The target is a GyrI-like domain-containing protein from Paenibacillus: MNYRIETKESFQVFGIERVFQTSGDGDGPTTPGGLWQQCHANGEVERLATNAGELPVYLSKDLYKVHAVCSYRKTEKDTFPYMLCSFKSDSSKTEGYSEITIPSHTWAIFPSELFTWDQFNDSIESLYHRFYSEWLPTAGYEQVDGMEFEVYGGRDGLNYVELWFAVRKTS

The starting design is a 67-residue minibinder with three helices: MTEYEEAKEAFNKNKDKYEEKAIERAEENGLDEELAQLSLMQFYASFLNMAKRGLVKEALEYLKSYL

One side of the target's site is a helix carrying Trp117, Phe120, Asn121, Asp122, Ile124 and Glu125, which meets binder helices 1 and 2. Another runs from target Thr31 to Ala41 and mainly meets helices 2 and 3. Helix 2 also reaches target strand residues such as Tyr152. Both chains start with a Gln37, so watch which is meant.

All structures and outcomes here are computed, and none has been measured. Each step modifies the reference, meaning the best design so far.

## Step 1: Position 44

With binder tyrosine 44 changed to glutamate, the predicted interaction is undermined. The tyrosine, on helix 2, lies against target Phe120, Asn121 and Glu125 and hydrogen-bonds to Glu125. The variant cannot be placed reliably, plausibly because it loses the ring and brings a negative charge toward an acidic residue. Tyr44 stays.

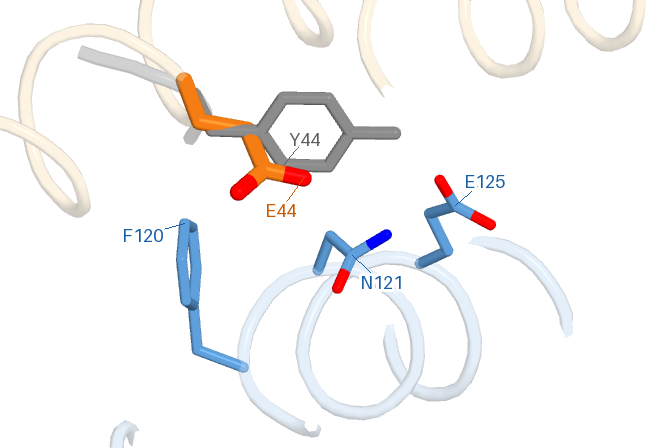
Tyrosine 44 to glutamate, overlaid on the earlier pose, with the old side chain gray, the new one orange and target Phe120, Asn121 and Glu125 blue. Dashes in these pictures mark polar contacts in a single prediction; the text counts only contacts that most of the models share.

## Step 2: Position 11

Benchmarked against the reference, the phenylalanine 11 to tyrosine variant ranks lower for predicted binding. Binder Phe11, on helix 1, rests against target Phe120 and Asn121, while the variant has no dependable docked arrangement. Tyrosine adds only a hydroxyl, so this spot may lack the room or a hydrogen-bond partner for it. The change is dropped.

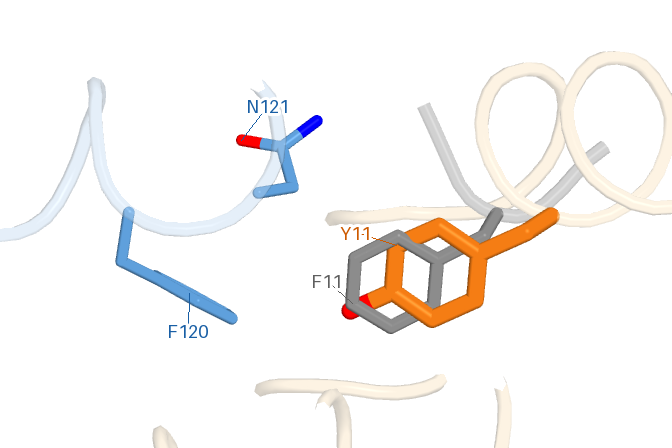
Phenylalanine 11 to tyrosine, overlaid on the earlier pose, beside target Phe120 and Asn121.

## Step 3: Position 43

When phenylalanine 43 to glutamine is introduced, predicted binding holds about steady. This helix 2 position keeps its contact with target Gln37 and adds Gly33. Elsewhere, binder Tyr4 gains a hydrogen bond to target Glu125, and binder Glu58 meets target Gly24. The ring seems dispensable, but with no clear gain the reference keeps Phe43.

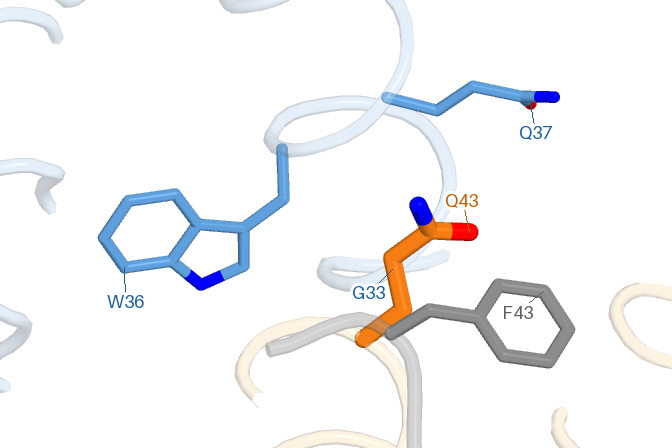
Phenylalanine 43 to glutamine, with target Gly33, Trp36 and Gln37.

## Step 4: Positions 29 and 50

Changing asparagine 29 to leucine and methionine 50 to leucine weakens the modelled interaction. In the reference, Asn29 on helix 1 touches target Ala41, and Met50 on helix 2 lies over target Thr31 and Pro32. The variant's placement is uncertain, and either change could be responsible. Neither is kept.

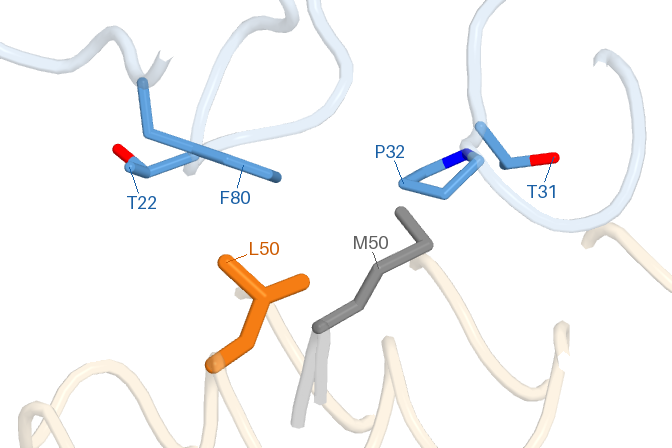
Methionine 50 to leucine, with target Thr22, Thr31, Pro32 and Phe80.

## Step 5: Position 12

Compared with the reference, the asparagine 12 to lysine variant ranks higher for predicted binding. The asparagine, on helix 1, hydrogen-bonds to target Asn121. Lysine instead leans against Asn121 and forms salt bridges with target Asp122 and Glu125, so its reach and positive charge probably suit this acidic patch. Binder Lys15 also settles against target Trp117 and loses its hydrogen bond to the Asp118 backbone. Lys12 joins the reference.

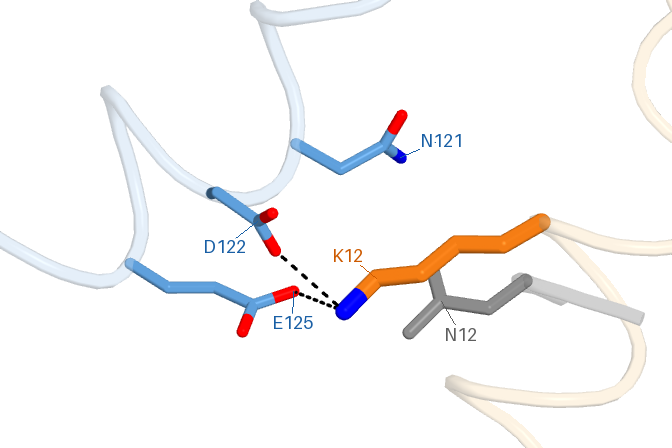
Asparagine 12 to lysine, with target Asn121, Asp122 and Glu125.

## Step 6: Positions 15 and 41

When lysine 15 to arginine and methionine 41 to asparagine are introduced, predicted binding declines sharply. Binder Lys15 contacts target Trp117 and Phe120 and hydrogen-bonds to Asn121 and the Trp117 backbone. Met41, on helix 2, sits among target Phe115, Phe120, Ile124, Tyr152 and Asn159. No trustworthy complex emerges for the variant. A short polar amide is a likely misfit in that largely hydrophobic pocket, but the arginine could also contribute. Both are discarded.

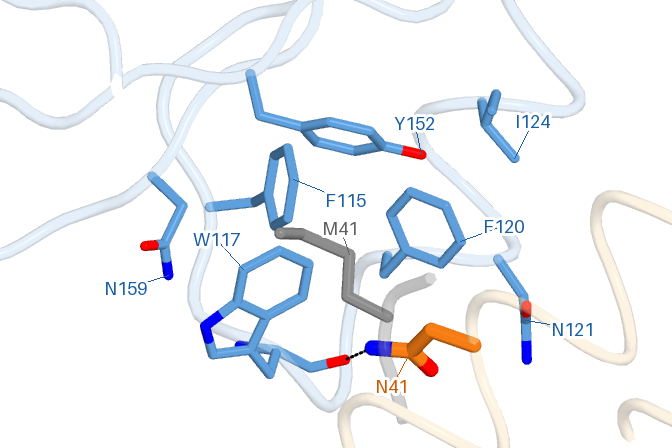
Methionine 41 to asparagine, with target residues including Phe115, Phe120, Ile124 and Tyr152.

## Step 7: Position 12

With lysine 12 changed to leucine, the computed interaction is badly undermined. Leucine cannot form the lysine's salt bridges to target Asp122 and Glu125, and the variant finds no convincing position on the target. Together with step 5, this suggests that the charged tip matters more than the hydrocarbon stem. Lys12 stays.

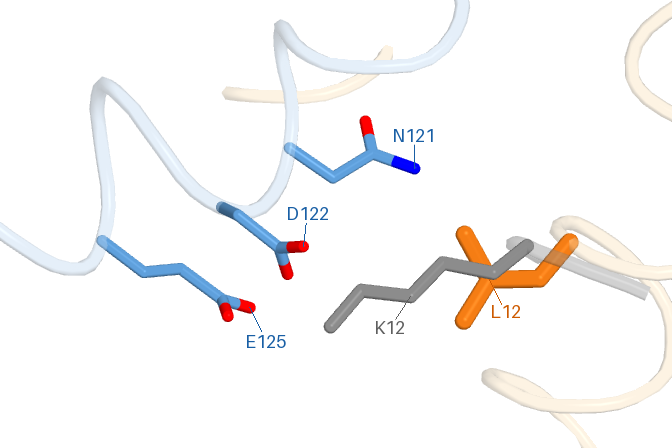
Lysine 12 to leucine, with target Asn121, Asp122 and Glu125.

## Step 8: Position 43

Set against the reference, the phenylalanine 43 to histidine variant ranks far lower for predicted binding. Binder Phe43 touches target Gln37, while the histidine variant cannot be docked with any certainty. Polarity alone is a poor explanation, since glutamine is tolerated in step 3, and the contacts offer no better one. The reference is unchanged.

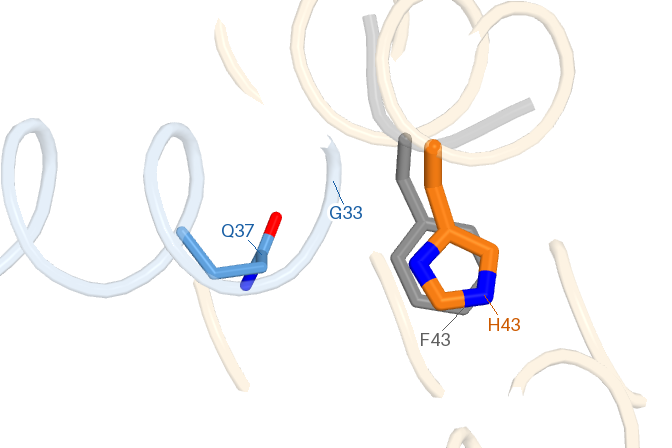
Phenylalanine 43 to histidine, with target Gly33 and Gln37.

## Step 9: Positions 43 and 46

When phenylalanine 43 to methionine and serine 46 to glycine are introduced, predicted binding improves greatly. Binder Met43 touches target Gly33 as well as Gln37. One turn along helix 2, Ser46 contacts target Pro32 and hydrogen-bonds to the Gly33 backbone, whereas glycine only grazes them. The binder's Ser39 backbone and Tyr66 gain hydrogen bonds to target Gln37, while binder Ala45 leaves target Ile124.

A flexible side chain and less bulk may let the helix seat better, despite glycine's usual cost to helix stability. Neither change is tested alone, so the credit belongs to the pair, and both carry forward.

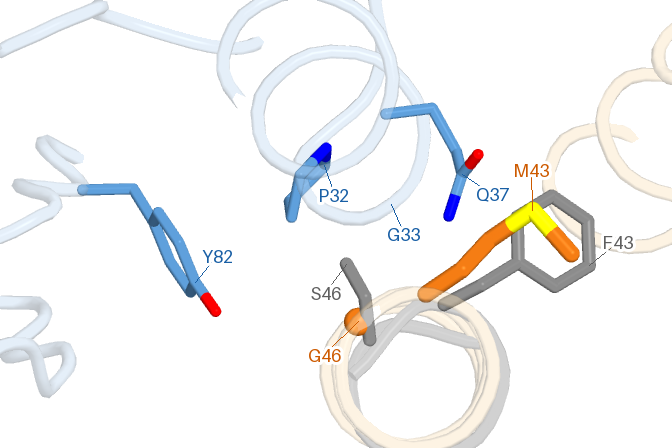
Phenylalanine 43 to methionine and serine 46 to glycine, with target Pro32, Gly33, Gln37 and Tyr82.

## Step 10: Position 48

Changing leucine 48 to phenylalanine severely weakens the predicted interaction. Leu48, on helix 2, nestles against target Ile124, Glu125 and Tyr128. The variant yields no reliable bound structure, perhaps because the larger, rigid ring does not fit that space. Leu48 stays.

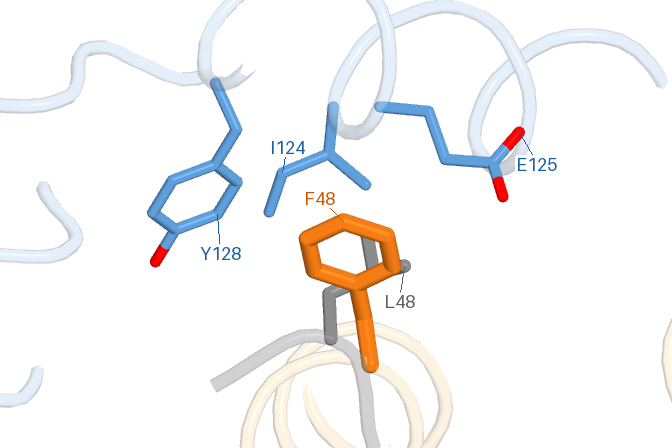
Leucine 48 to phenylalanine, with target Ile124, Glu125 and Tyr128.

## Step 11: Position 19

Benchmarked against the reference, the glutamate 19 to alanine variant ranks lower for predicted binding. Glu19, on helix 1, both touches target Trp117 and hydrogen-bonds to it. Alanine remains in contact but cannot make that bond, which probably accounts for the decline. Glu19 is retained.

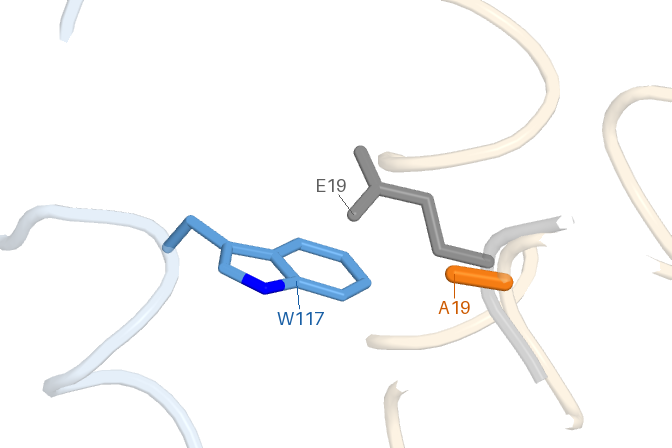
Glutamate 19 to alanine, beside target Trp117.

## Step 12: Positions 11 and 31

When phenylalanine 11 to isoleucine and leucine 31 to alanine go in together, modelled binding falls steeply. Ile11 loses the ring's contact with target Phe120 and only brushes Asn121. In the binder loop after helix 1, Ala31 fails to keep the leucine's contact with target Ala41.

Binder Lys12 and Lys15 also lose their interactions with target Asn121, and the binder's Ser39 backbone loses its hydrogen bond to target Gln37. Both sides of the site appear to loosen, though the two changes cannot be separated. Neither is kept.

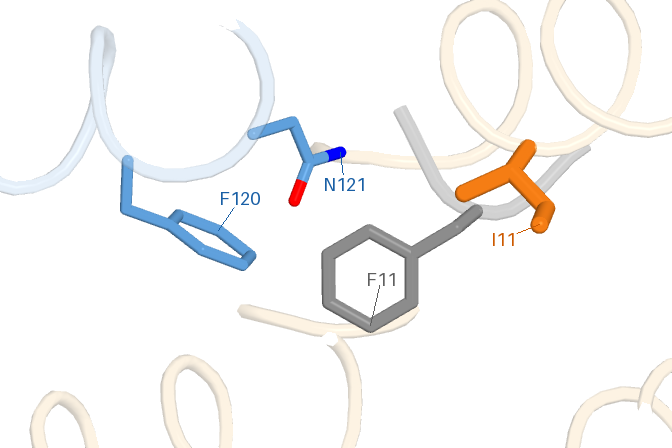
Phenylalanine 11 to isoleucine, with target Phe120 and Asn121.

## Step 13: Position 44

With tyrosine 44 changed to asparagine, the predicted interaction is heavily undermined. Asparagine still touches target Phe120 but no longer reaches Asn121 or Glu125. Binder Ala45 gains contact with Phe120, while binder Phe11 loses it, and binder Lys12 parts from target Asn121 and Glu125. Read alongside step 1, this suggests that the tyrosine supports its neighbours as well as making its own contacts. It stays.

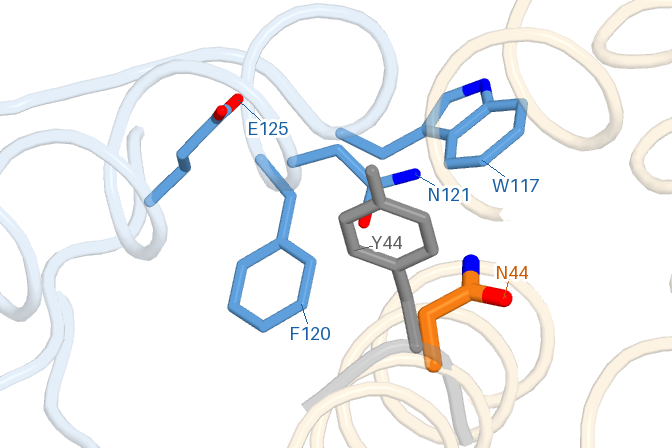
Tyrosine 44 to asparagine, with target Trp117, Phe120, Asn121 and Glu125.

## Step 14: Position 37

Compared with the reference, the variant changing binder glutamine 37 to arginine ranks higher for predicted binding. Both side chains extend from helix 2 to lie against target Trp117, and binder Leu31 loses contact with target Ala41. A cation–π interaction between arginine and the indole ring is possible, but the contacts alone do not explain the gain. Arg37 joins the reference.

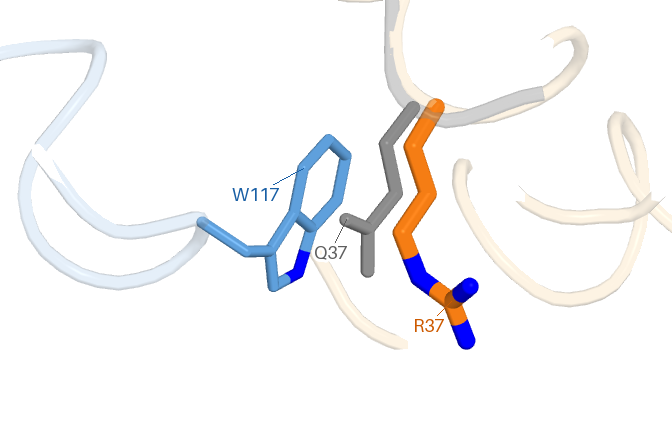
Binder glutamine 37 to arginine, beside target Trp117.

## Step 15: Position 42

When glutamine 42 to glycine is introduced, predicted binding declines sharply. Gln42, on helix 2, fits against target Trp36 and Tyr152 and hydrogen-bonds to His40, whereas glycine only skims the area.

Binder Arg37 and Tyr62 lose contact with target Trp117 and Thr31 respectively, and binder Ser39 loses a hydrogen bond to target Gln37. New contacts, including binder Leu35 with target Glu46 and binder Leu38 with target Tyr152, apparently fail to compensate. The glutamine probably anchors the helix, and it stays.

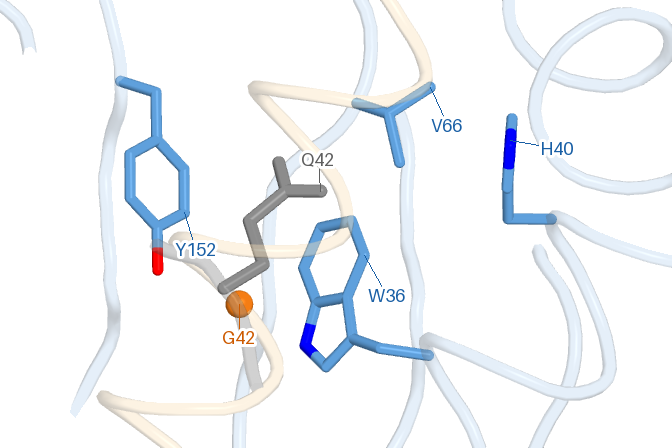
Glutamine 42 to glycine, with target Trp36, His40, Val66 and Tyr152.

## Step 16: Position 8

Changing lysine 8 to asparagine weakens the computed interaction. Lys8, on helix 1, rests against target Glu125. In the variant, binder Asn8 and Tyr4 hydrogen-bond to that glutamate, while binder Tyr44 loses both its hydrogen bond and its packing there. The new bonds may draw Glu125 away from a more valuable partner. Lys8 stays.

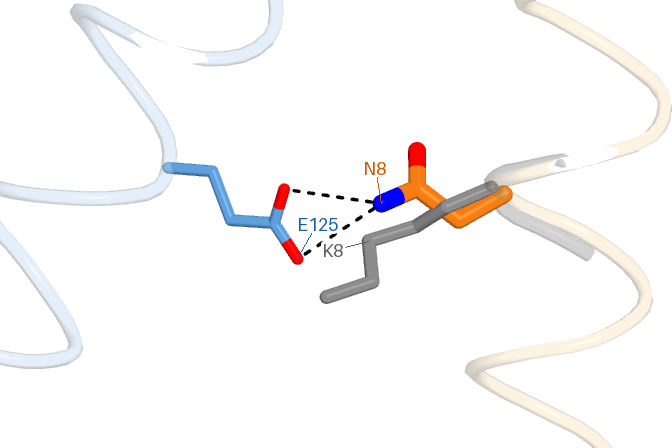
Lysine 8 to asparagine, beside target Glu125.

## The resulting design and what the target wants

The best design overall comes from step 14: MTEYEEAKEAFKKNKDKYEEKAIERAEENGLDEELARLSLMQMYAGFLNMAKRGLVKEALEYLKSYL

It carries asparagine 12 to lysine, glutamine 37 to arginine, phenylalanine 43 to methionine and serine 46 to glycine. It ranks far above the start for predicted binding, and its interface is modelled with confidence.

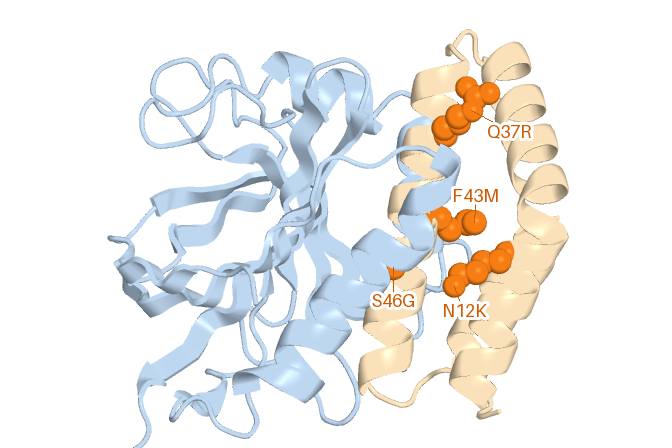
The final complex, with the target pale blue, the binder pale orange and the side chains that differ from the start as orange spheres.

Along the target helix from Trp117 to Tyr128, the predictions favor closely fitted packing from binder Phe11, Tyr44 and Leu48, and probably Met41, which is changed only in a pair. Around that core they favor long, charged binder side chains: Lys8 and Lys12 toward the acidic patch, and Arg37 and Glu19 beside target Trp117. Across the site, they favor binder Gln42 reaching target Trp36 and His40, plus the combination of flexible Met43 and tiny Gly46 near target Gly33.

On the binder, the predictions argue against adding bulk at 11 or 48, cutting back the side chains at 8, 19, 42 or 44, replacing the charge at 12 with leucine, and placing histidine at 43.